Scientist: What surface does this nanobody cover on its target, an RNase III domain-containing protein from Alternaria? Here are the sequences.

Target: MNNVDSLIQGVEAITGIIFKNKLLCAESLQMKEPNCPLRVAGVIHFVNKNRDLELVGDAVINAVLVKMWYEARDHNGDRHSLEAWTQMRNDLTSNEKFAERGFSLQLDKLIIKNLGMRTPSKDMVANTFEAVVGAISIDAGENLFNAVRDALEHMGFFDHPLFAGTHNVQSITTRLATATF

Starting nanobody: EVQLVESGGGVVQPGGSLRLSCAASGFTVSDGIMYWYRQAAGIERELIASIFDDGETYYVDSVKGRFTISRDNSENTMYLQMNSLRAEDTGLYYCAKEEVPDDGSLYGVGGIDYWGQGTLVTVSS

The predicted pose of the binder on its target:
Amino acid sequence: MNNVDSLIQGVEAITGIIFKNKLLCAESLQMKEPNCPLRVAGVIHFVNKNRDLELVGDAVINAVLVKMWYEARDHNGDRHSLEAWTQMRNDLTSNEKFAERGFSLQLDKLIIKNLGMRTPSKDMVANTFEAVVGAISIDAGENLFNAVRDALEHMGFFDHPLFAGTHNVQSITTRLATATF
Amino acid sequence: EVQLVESGGGVVQPGGSLRLSCAASGFTVSDGIMYWYRQAAGIERELIASIFDDGETYYVDSVKGRFTISRDNSENTMYLQMNSLRAEDTGLYYCAKEEVPDDGSLYGVGGIDYWGQGTLVTVSS
């Protein structure tokens, strides 16, 4: 039976996000060739590959990260430089880094793929990492920044020297929440 | 060894009917999810219909109400009954079978690993 409910629960555990629309989570994991119907919560749905959600995820990860850089302050209360942004982006948002995080979280074990592919490629894991974040953002609607930031935090994404001056990931979250214009 | 052999393709006029067969060996046709795919010239294969191991069926919108997927365990054969055929139904029709992990794994849900050779359906105006 092509039942993906346990894979969805695995993503919810990894991200700390409970999906309102479980189909978005299923799409984020879908890398079968060709596309096929899946049973989600007892109902059969045709589920497209995760390419569109990957595109959404790539955009939203960068948007959240650059806003957090803009609003962050160092131990002296000073703004981080543009050079710091460039370093942070290069260090955190490459496909290689997305793959490393995905493998470390065992996201590779949750990808819906053909059995002939015994181990997902680095690109598959990186794309799925982005697609999962894309799905979280769509599911959250107007609350997408908070939901994506919280998911990335739960996944340890912000493990970077430029965040080392912040001992509490909650304080990063609080600063972003209060920076609304 | 898993093998799938399609038959029943041919030339029909618009509005006509055909019944495709997929004879299976190496597994029982009720032991997993089976599929019909169609490939028009120069286009990637597209899903037409599936039948799940519990007998529940799925159809793409373009064939709902015209096509019926079924299986016969005594003949170990899956069928596609195609009625009210249209020119756009022309193509090479494949049956396919999903391999399901037999170790109870919750990860790496099986993919479509087994394909027949295809049977040609031509709906000529």
């Amino acid at each position: 039976m092509n039942n993906v409910d346990s894979l969805i629960q695995g993503v919810e555990a990894i991200t700390g996000i409970i999906f309102k629309n479980k189909l978005l989570c299923a799409e984020s994991l879908q890398m079968k060739e060709p596309n096929c119907p899946l049973r989600v919560a007892g109902v059969i749905h045709f589920v497209n590959k995760n390419r569109d959600l990957e595109l959404v995820g790539d955009a939203v990860i960068n948007a959240v990260l650059v806003k957090m850089w803009y609003e962050a302050r160092d131990h002296n209360g000073d703004r981080h430089s543009l050079e710091a942004w460039t370093q942070m982006r290069n260090d955190l948002t490459s496909n290689e880094k997305f793959a490393e995080r995905g493998f470390s979280l065992q996201l590779d074990k949750l990808i819906i793929k053909n059995l002939g592919m015994r181990t997902p490629s680095k690109d598959m894991v990186a794309n799925t990492f982005e697609a999962v974040v894309g799905a979280i953002s769509i599911d959250a609607g107007e609350n997408l920044f908070n939901a994506v930031r919280d998911a990335l935090e739960h996944m340890g994404f912000f493990d970077h020297p430029l965040f080392a001056g912040t001992h509490n990931v909650q304080s990063i979250t609080t600063r972003l929440a209060t920076a609304t214009f | 060894e898993v093998q799938l052999v399609e038959s029943g393709g041919g030339v029909v006029q618009p509005g006509g009917s055909l019944r495709l067969s997929c004879a299976a060996s190496g597994f029982t046709v009720s032991d997993g999810i089976m599929y019909w795919y169609r490939q028009a010239a120069g286009i990637e294969r597209e899903l037409i219909a599936s039948i799940f191991d519990d007998g529940e069926t799925y159809y793409v919108d373009s064939v709902k109400g015209r096509f019926t997927i079924s299986r016969d365990n005594s003949e170990n054969t899956m069928y596609l009954q195609m009625n009210s055929l249209r020119a756009e139904d022309t193509g090479l029709y494949y049956c396919a079978k999903e391999e399901v992990p037999d170790d109870g794994s919750l990860y790496g849900v099986g993919g479509i690993d087994y394909w027949g050779q295809g049977t040609l359906v031509t709906v000529s105006s």

Colleague: It covers the target's N-terminus, neighboring loops and short stretches of strand and helix. The structures are models, and every effect on binding comes from a calculation on the interface rather than a measurement. Numbering runs sequentially along each chain, without an antibody scheme. Each swap is made in the incumbent, the best design so far, and judged against it.

Scientist: What does leucine in place of Phe52, in CDR2, do?

Colleague: It is predicted to destabilize the complex greatly. The phenylalanine ring rests against the target's Pro37, Arg39 and Ile44, whereas the leucine design cannot be placed reliably. A smaller, branched side chain may cover that patch poorly.

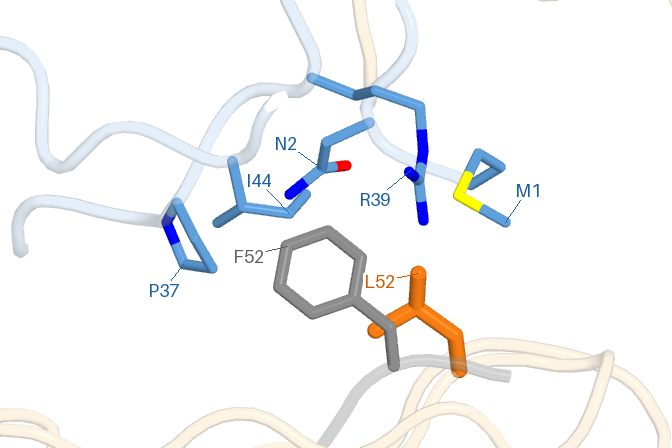
Leucine in place of Phe52 near target Pro37, Arg39 and Ile44, with the old side chain gray, the new one orange and target residues blue. Each close-up shows one of several predicted models, with close polar atoms joined by dashes; the text follows the consensus of the predictions, so the two can differ.

Scientist: And aspartate in place of Gly108, in CDR3?

Colleague: Predicted affinity holds about level, so the incumbent stays. Glycine grazes target Lys109 and Ile111, while aspartate grazes Met1, Asn2 and Asn3, apparently trading one loose contact for another. Binder Phe52 also loses touch with target Arg39.

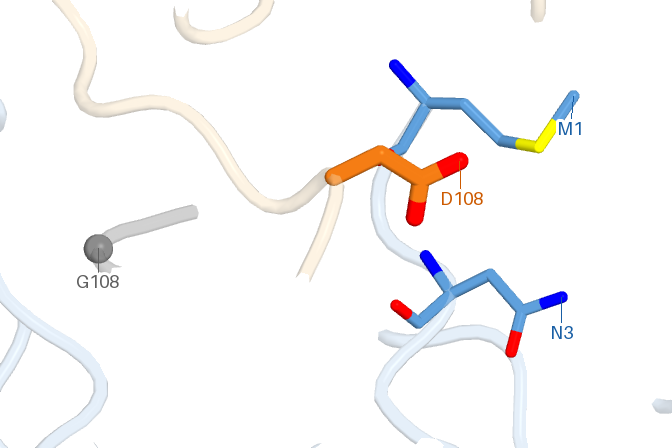
Aspartate in place of Gly108 near target Met1 and Asn3, with the old binder laid onto the new pose.

Scientist: What about arginine in place of Phe52?

Colleague: Predicted affinity falls sharply, and no dependable binding arrangement emerges. Arginine replaces a hydrophobic ring with a flexible, positive side chain, probably a poor match for the target's Pro37, Ile44 and likewise positive Arg39.

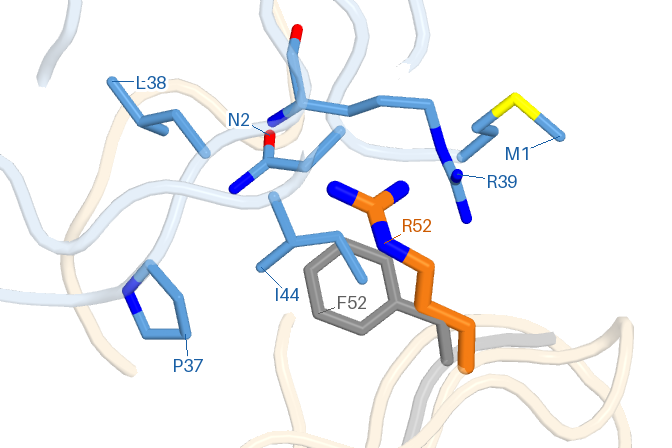
Arginine in place of Phe52, laid onto the earlier pose near target Pro37, Arg39 and Ile44.

Scientist: How does leucine in place of Ser50, in CDR2, fare?

Colleague: It comes out behind in the prediction. Serine only brushes target Pro37, and with leucine the nanobody's placement becomes uncertain. There may be too little room for the larger side chain.

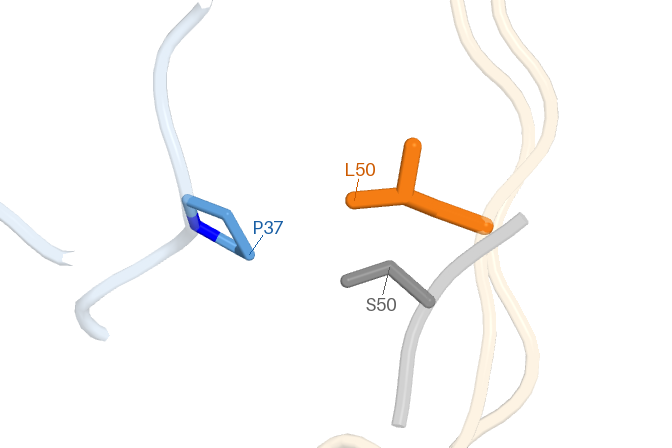
Leucine in place of Ser50 beside target Pro37.

Scientist: What happens with proline in place of Tyr107, in CDR3?

Colleague: The predicted effect is neutral, and the swap is dropped. Tyrosine lies against target Lys109 and Leu110, while proline skims Met1 and Asn3. Binder Leu106 picks up target Leu7 as binder Asp53 leaves Met1, so gains may offset losses.

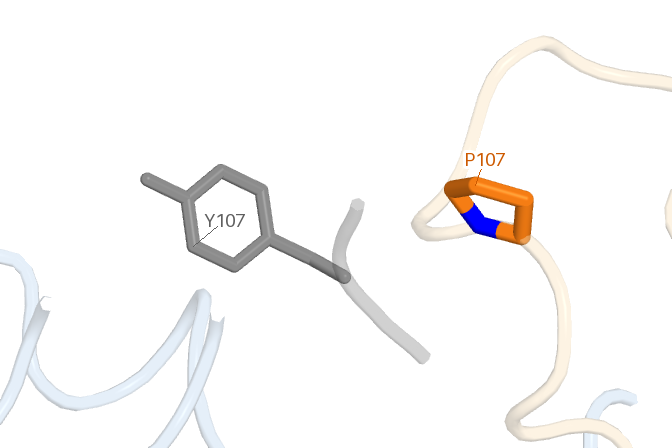
Proline in place of Tyr107, with the old binder laid onto the new pose and no target residue close enough to draw.

Scientist: And aspartate in place of Ile33, in CDR1?

Colleague: That is predicted to impair binding. Isoleucine sits against target Asn2, whereas aspartate hydrogen-bonds to the backbone of Met1. Binder Phe52 and Asp53 lose their respective contacts with target Arg39 and Met1. The new bond perhaps cannot repay the lost packing and the cost of taking a charge out of water.

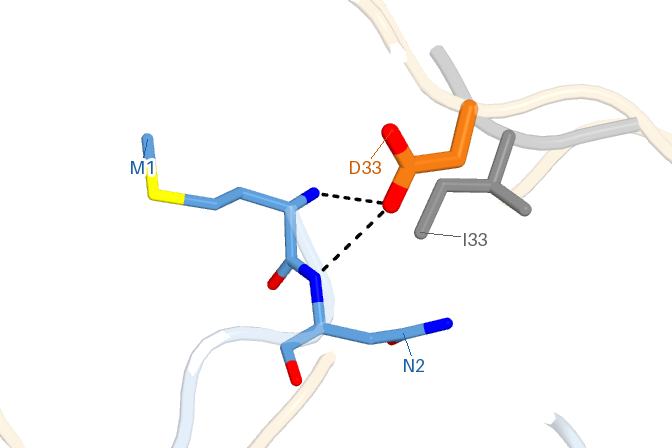
Aspartate in place of Ile33 near target Met1 and Asn2.

Scientist: What does tyrosine in place of Gly110 do in CDR3?

Colleague: It comes out about even in the prediction, so glycine stays. Tyrosine keeps the backbone hydrogen bond to target Lys32, nestles against Asn2, Asn3, Lys32 and Ile112, and bonds to the backbone of Asn3. Binder Glu98, however, loses its hydrogen bond to target Asn2, which may cancel the benefit.

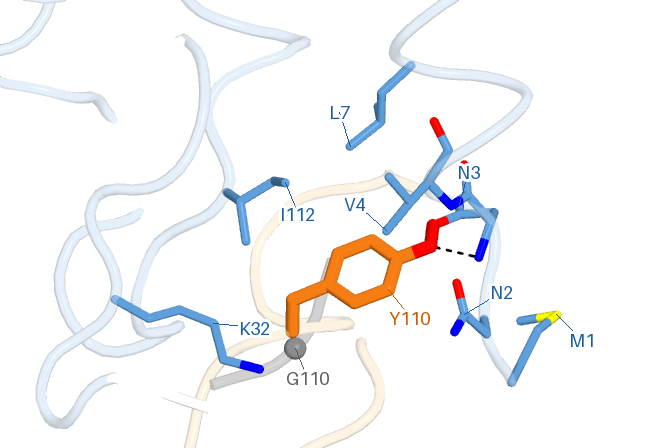
Tyrosine in place of Gly110 among target Asn2, Asn3, Lys32 and Ile112.

Scientist: How about alanine in place of Thr28, in CDR1?

Colleague: Predicted affinity is essentially unchanged, and the incumbent stands. Neither residue touches the target consistently. A hydrogen bond appears between binder Asp113 and the backbone of target Gly116, without evident benefit.

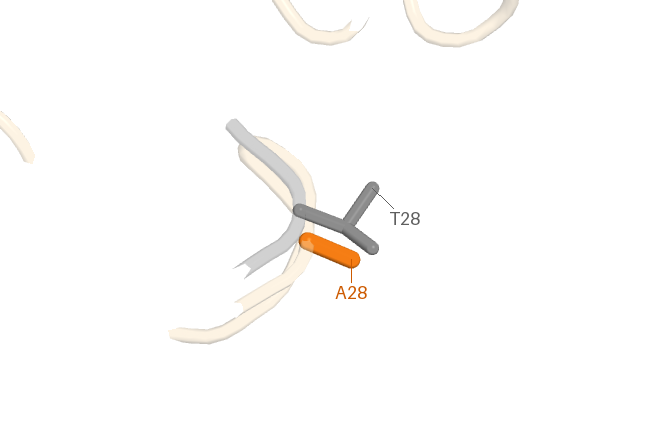
Alanine in place of Thr28, with no target residue close enough to draw.

Scientist: And aspartate in place of Gly111, in CDR3?

Colleague: It is predicted to stabilize the complex, and this design becomes the incumbent. Where glycine made only glancing contact, aspartate forms a salt bridge with target Lys32, fits against Asn114 and Leu115, and hydrogen-bonds to the backbones of Leu115 and Gly116. A carboxylate suits both lysine and backbone amides. That plausibly outweighs the costs, which include binder Glu98 losing its own bridge to Lys32 and binder Glu44 nearing the target's negative Glu33.

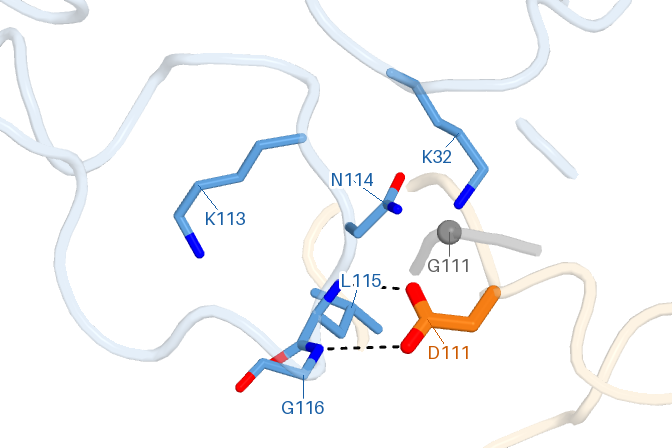
Aspartate in place of Gly111 near target Lys32, Asn114, Leu115 and Gly116.

Scientist: What about phenylalanine in place of Glu98, also in CDR3?

Colleague: Predicted affinity rises greatly, so Phe98 joins Asp111 in the incumbent. The glutamate by now hardly reaches target Met1 and Asn2, while the ring presses against Lys32 and Cys36. The nanobody shifts, and its Val100 gains contact with target Asn2 and Lys32, including a backbone hydrogen bond to Asn2, as its Gly108 and Val109 release Asn2. Replacing an underused charge with nonpolar packing probably helps, as may the rearrangement.

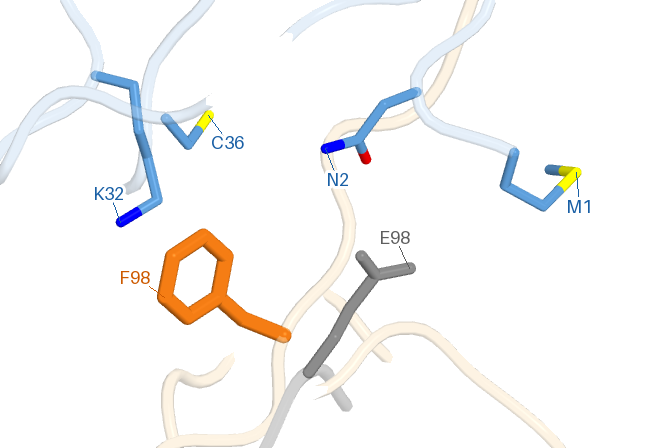
Phenylalanine in place of Glu98 near target Met1, Asn2, Lys32 and Cys36.

Scientist: How does leucine in place of Asp113, in CDR3, fare?

Colleague: The predicted effect is strongly negative. In the incumbent, Asp113 makes the salt bridge to target Lys32. Leucine cannot pair with that charge, which may be why the design has no trustworthy docked position.

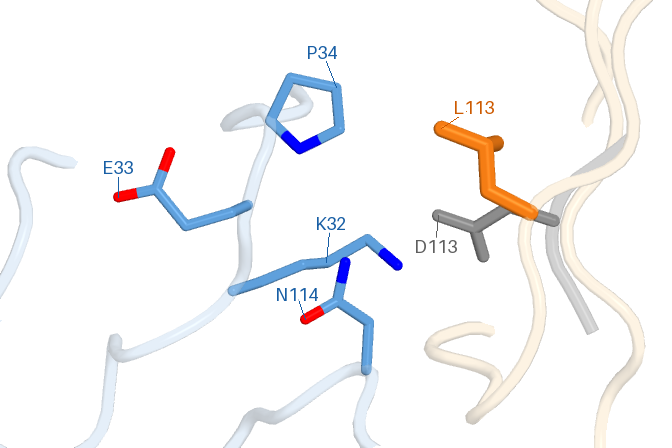
Leucine in place of Asp113 near target Lys32, Glu33, Pro34 and Asn114.

Scientist: And asparagine in place of Asp111?

Colleague: It comes out far behind in the prediction. Aspartate now only grazes target Gly116, while asparagine touches Lys32 and makes backbone-to-backbone bonds with target Lys113 and Leu115, so local contacts don't explain the result. The nanobody does shift, with its Phe52 and Val100 losing interactions with target Asn2. Perhaps the negative charge helps maintain the overall orientation.

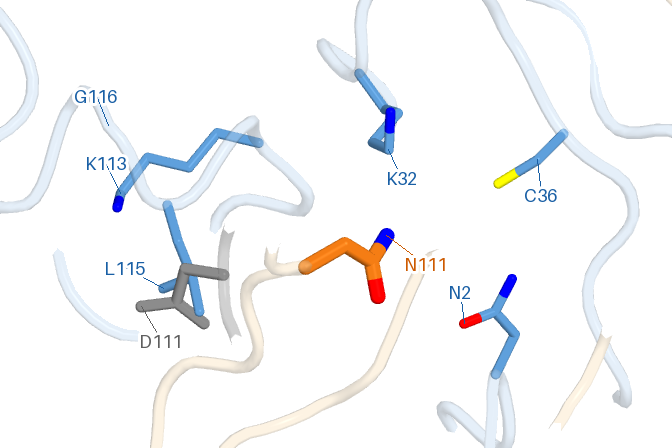
Asparagine in place of Asp111 near target Lys32, Lys113, Leu115 and Gly116.

Scientist: What happens with lysine in place of Phe98?

Colleague: It is predicted to impair binding severely, leaving the bound arrangement unresolved. The swap removes the ring that meets target Lys32 and Cys36, and its positive charge could repel Lys32.

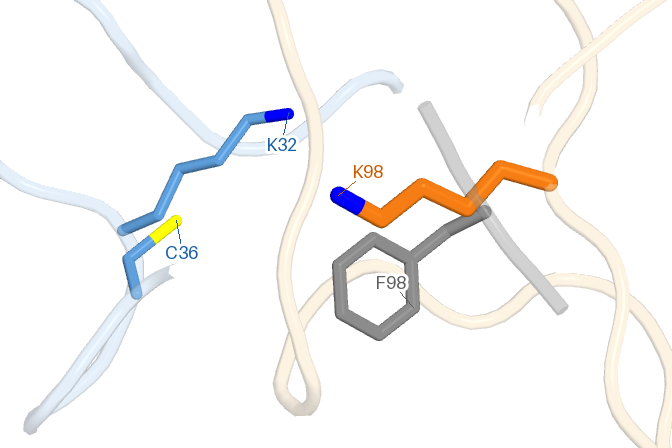
Lysine in place of Phe98 beside target Lys32 and Cys36.

Scientist: How about valine in place of Asp102, in CDR3?

Colleague: Predicted affinity stays about the same, and aspartate is retained. Both residues hydrogen-bond to target Ser6 through their backbone, which may explain the tolerance. Valine adds contact with target Asn2 and Asn3, and binder Tyr107 trades target Arg118 for Leu115.

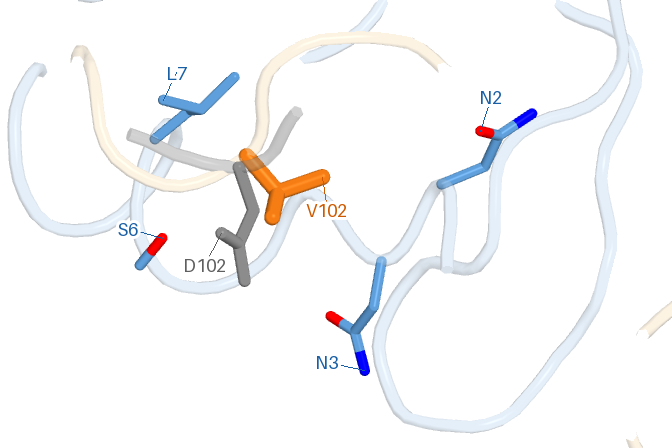
Valine in place of Asp102 near target Asn2, Asn3, Ser6 and Leu7.

Scientist: What does isoleucine in place of Phe52 do?

Colleague: Predicted affinity falls steeply. The incumbent's ring spans target Asn2, Pro37 and Ile44, and the isoleucine design finds no convincing fit. As with leucine, hydrophobicity alone seems insufficient.

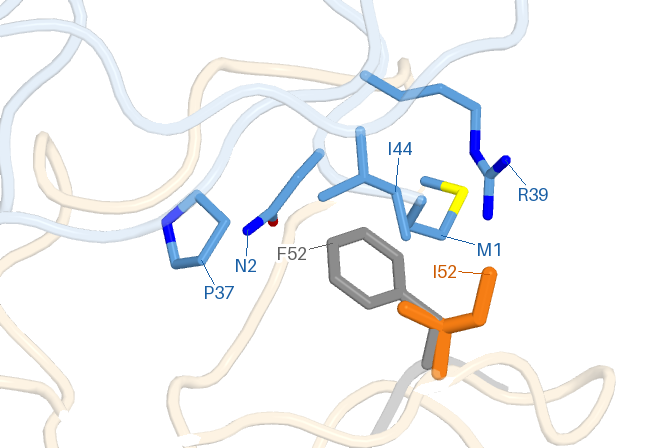
Isoleucine in place of Phe52, laid onto the earlier pose near target Asn2, Pro37 and Ile44.

Scientist: And asparagine in place of Asp53, in CDR2?

Colleague: It is predicted to destabilize the complex greatly, and the nanobody's position becomes doubtful. Aspartate only brushes target Met1, so the contacts don't explain why its neutral counterpart costs so much.

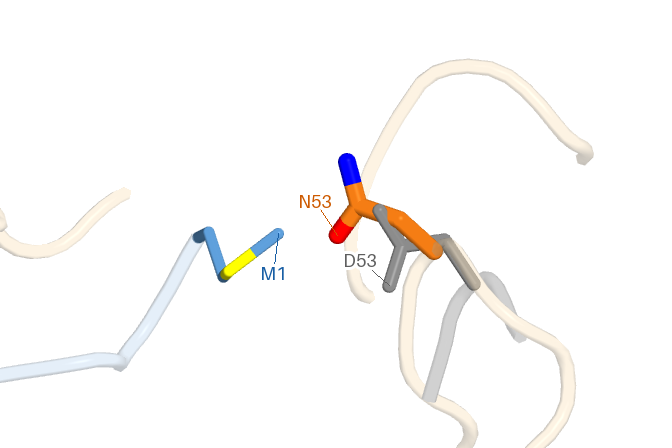
Asparagine in place of Asp53 beside target Met1.

Scientist: What about serine in place of Phe52?

Colleague: That comes out far behind in the prediction, with no reliable placement. Small, polar serine presumably cannot bridge target Asn2, Pro37 and Ile44. Together with leucine, arginine and isoleucine, it suggests that this site favors a broad, flat ring.

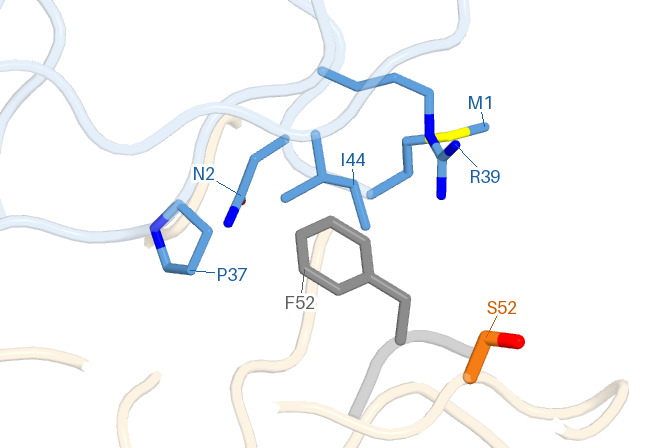
Serine in place of Phe52 near target Asn2, Pro37 and Ile44.

Scientist: How does phenylalanine in place of Tyr35, in CDR1, fare?

Colleague: The predicted effect is large and negative. Phenylalanine keeps contact with target Pro37 and adds Cys36, but lacks the hydroxyl that bonds to Asn2. The nanobody shifts, and its Phe52, Val60 and Val100 lose target Asn2, Phe46 and Lys32, respectively. That hydrogen bond may keep the surrounding interface aligned.

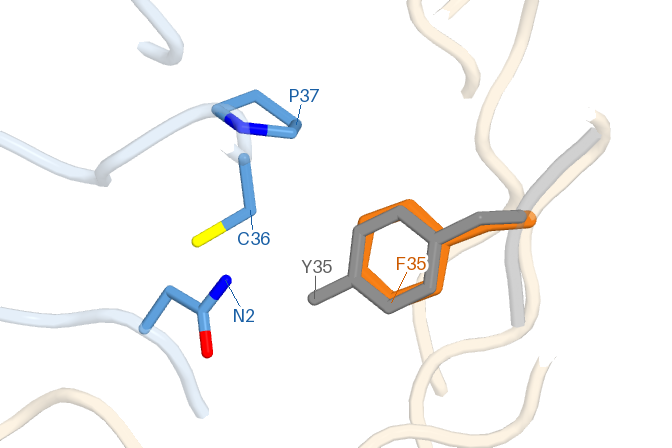
Phenylalanine in place of Tyr35 near target Asn2, Cys36 and Pro37.

Scientist: Which design is best overall?

Colleague: The one with aspartate in place of Gly111 and phenylalanine in place of Glu98. It comes out far ahead of the start in the prediction, with a confidently modelled interface.

Final nanobody: EVQLVESGGGVVQPGGSLRLSCAASGFTVSDGIMYWYRQAAGIERELIASIFDDGETYYVDSVKGRFTISRDNSENTMYLQMNSLRAEDTGLYYCAKFEVPDDGSLYGVGDIDYWGQGTLVTVSS

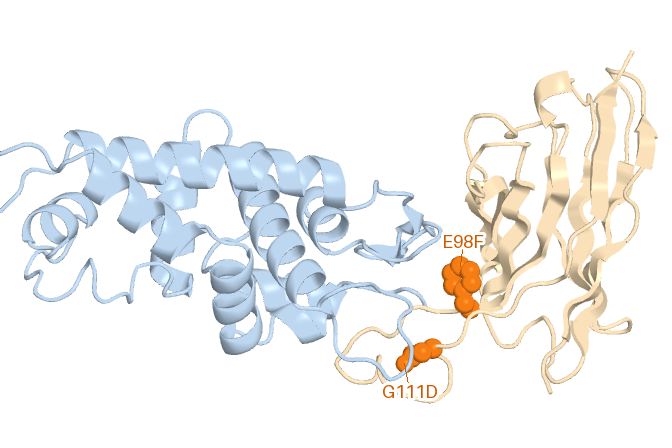
The whole final complex, with the target pale blue, the binder pale orange and side chains that differ from the start as orange spheres.

Scientist: So what does this target want from a binder?

Colleague: The predictions favor aromatic packing supported by well-placed polar groups. On the binder, that means Phe52 over target Asn2, Pro37 and Ile44, Phe98 against Lys32 and Cys36, and Tyr35 offering its hydroxyl to Asn2. They also favor binder Asp113 paired with target Lys32, and aspartate over asparagine at binder positions 53 and 111, despite sparse contacts there. Binder Asp54 and Glu56 form modelled salt bridges with target Arg39, though no swap tests them.

The swaps at binder positions 28, 102, 107, 108 and 110 make little predicted difference, even where they add contacts. The predictions argue against adding bulk at binder position 50, an acid at 33 or a positive charge at 52 or 98, and against removing those two rings, the Tyr35 hydroxyl or the charges at 53, 111 and 113.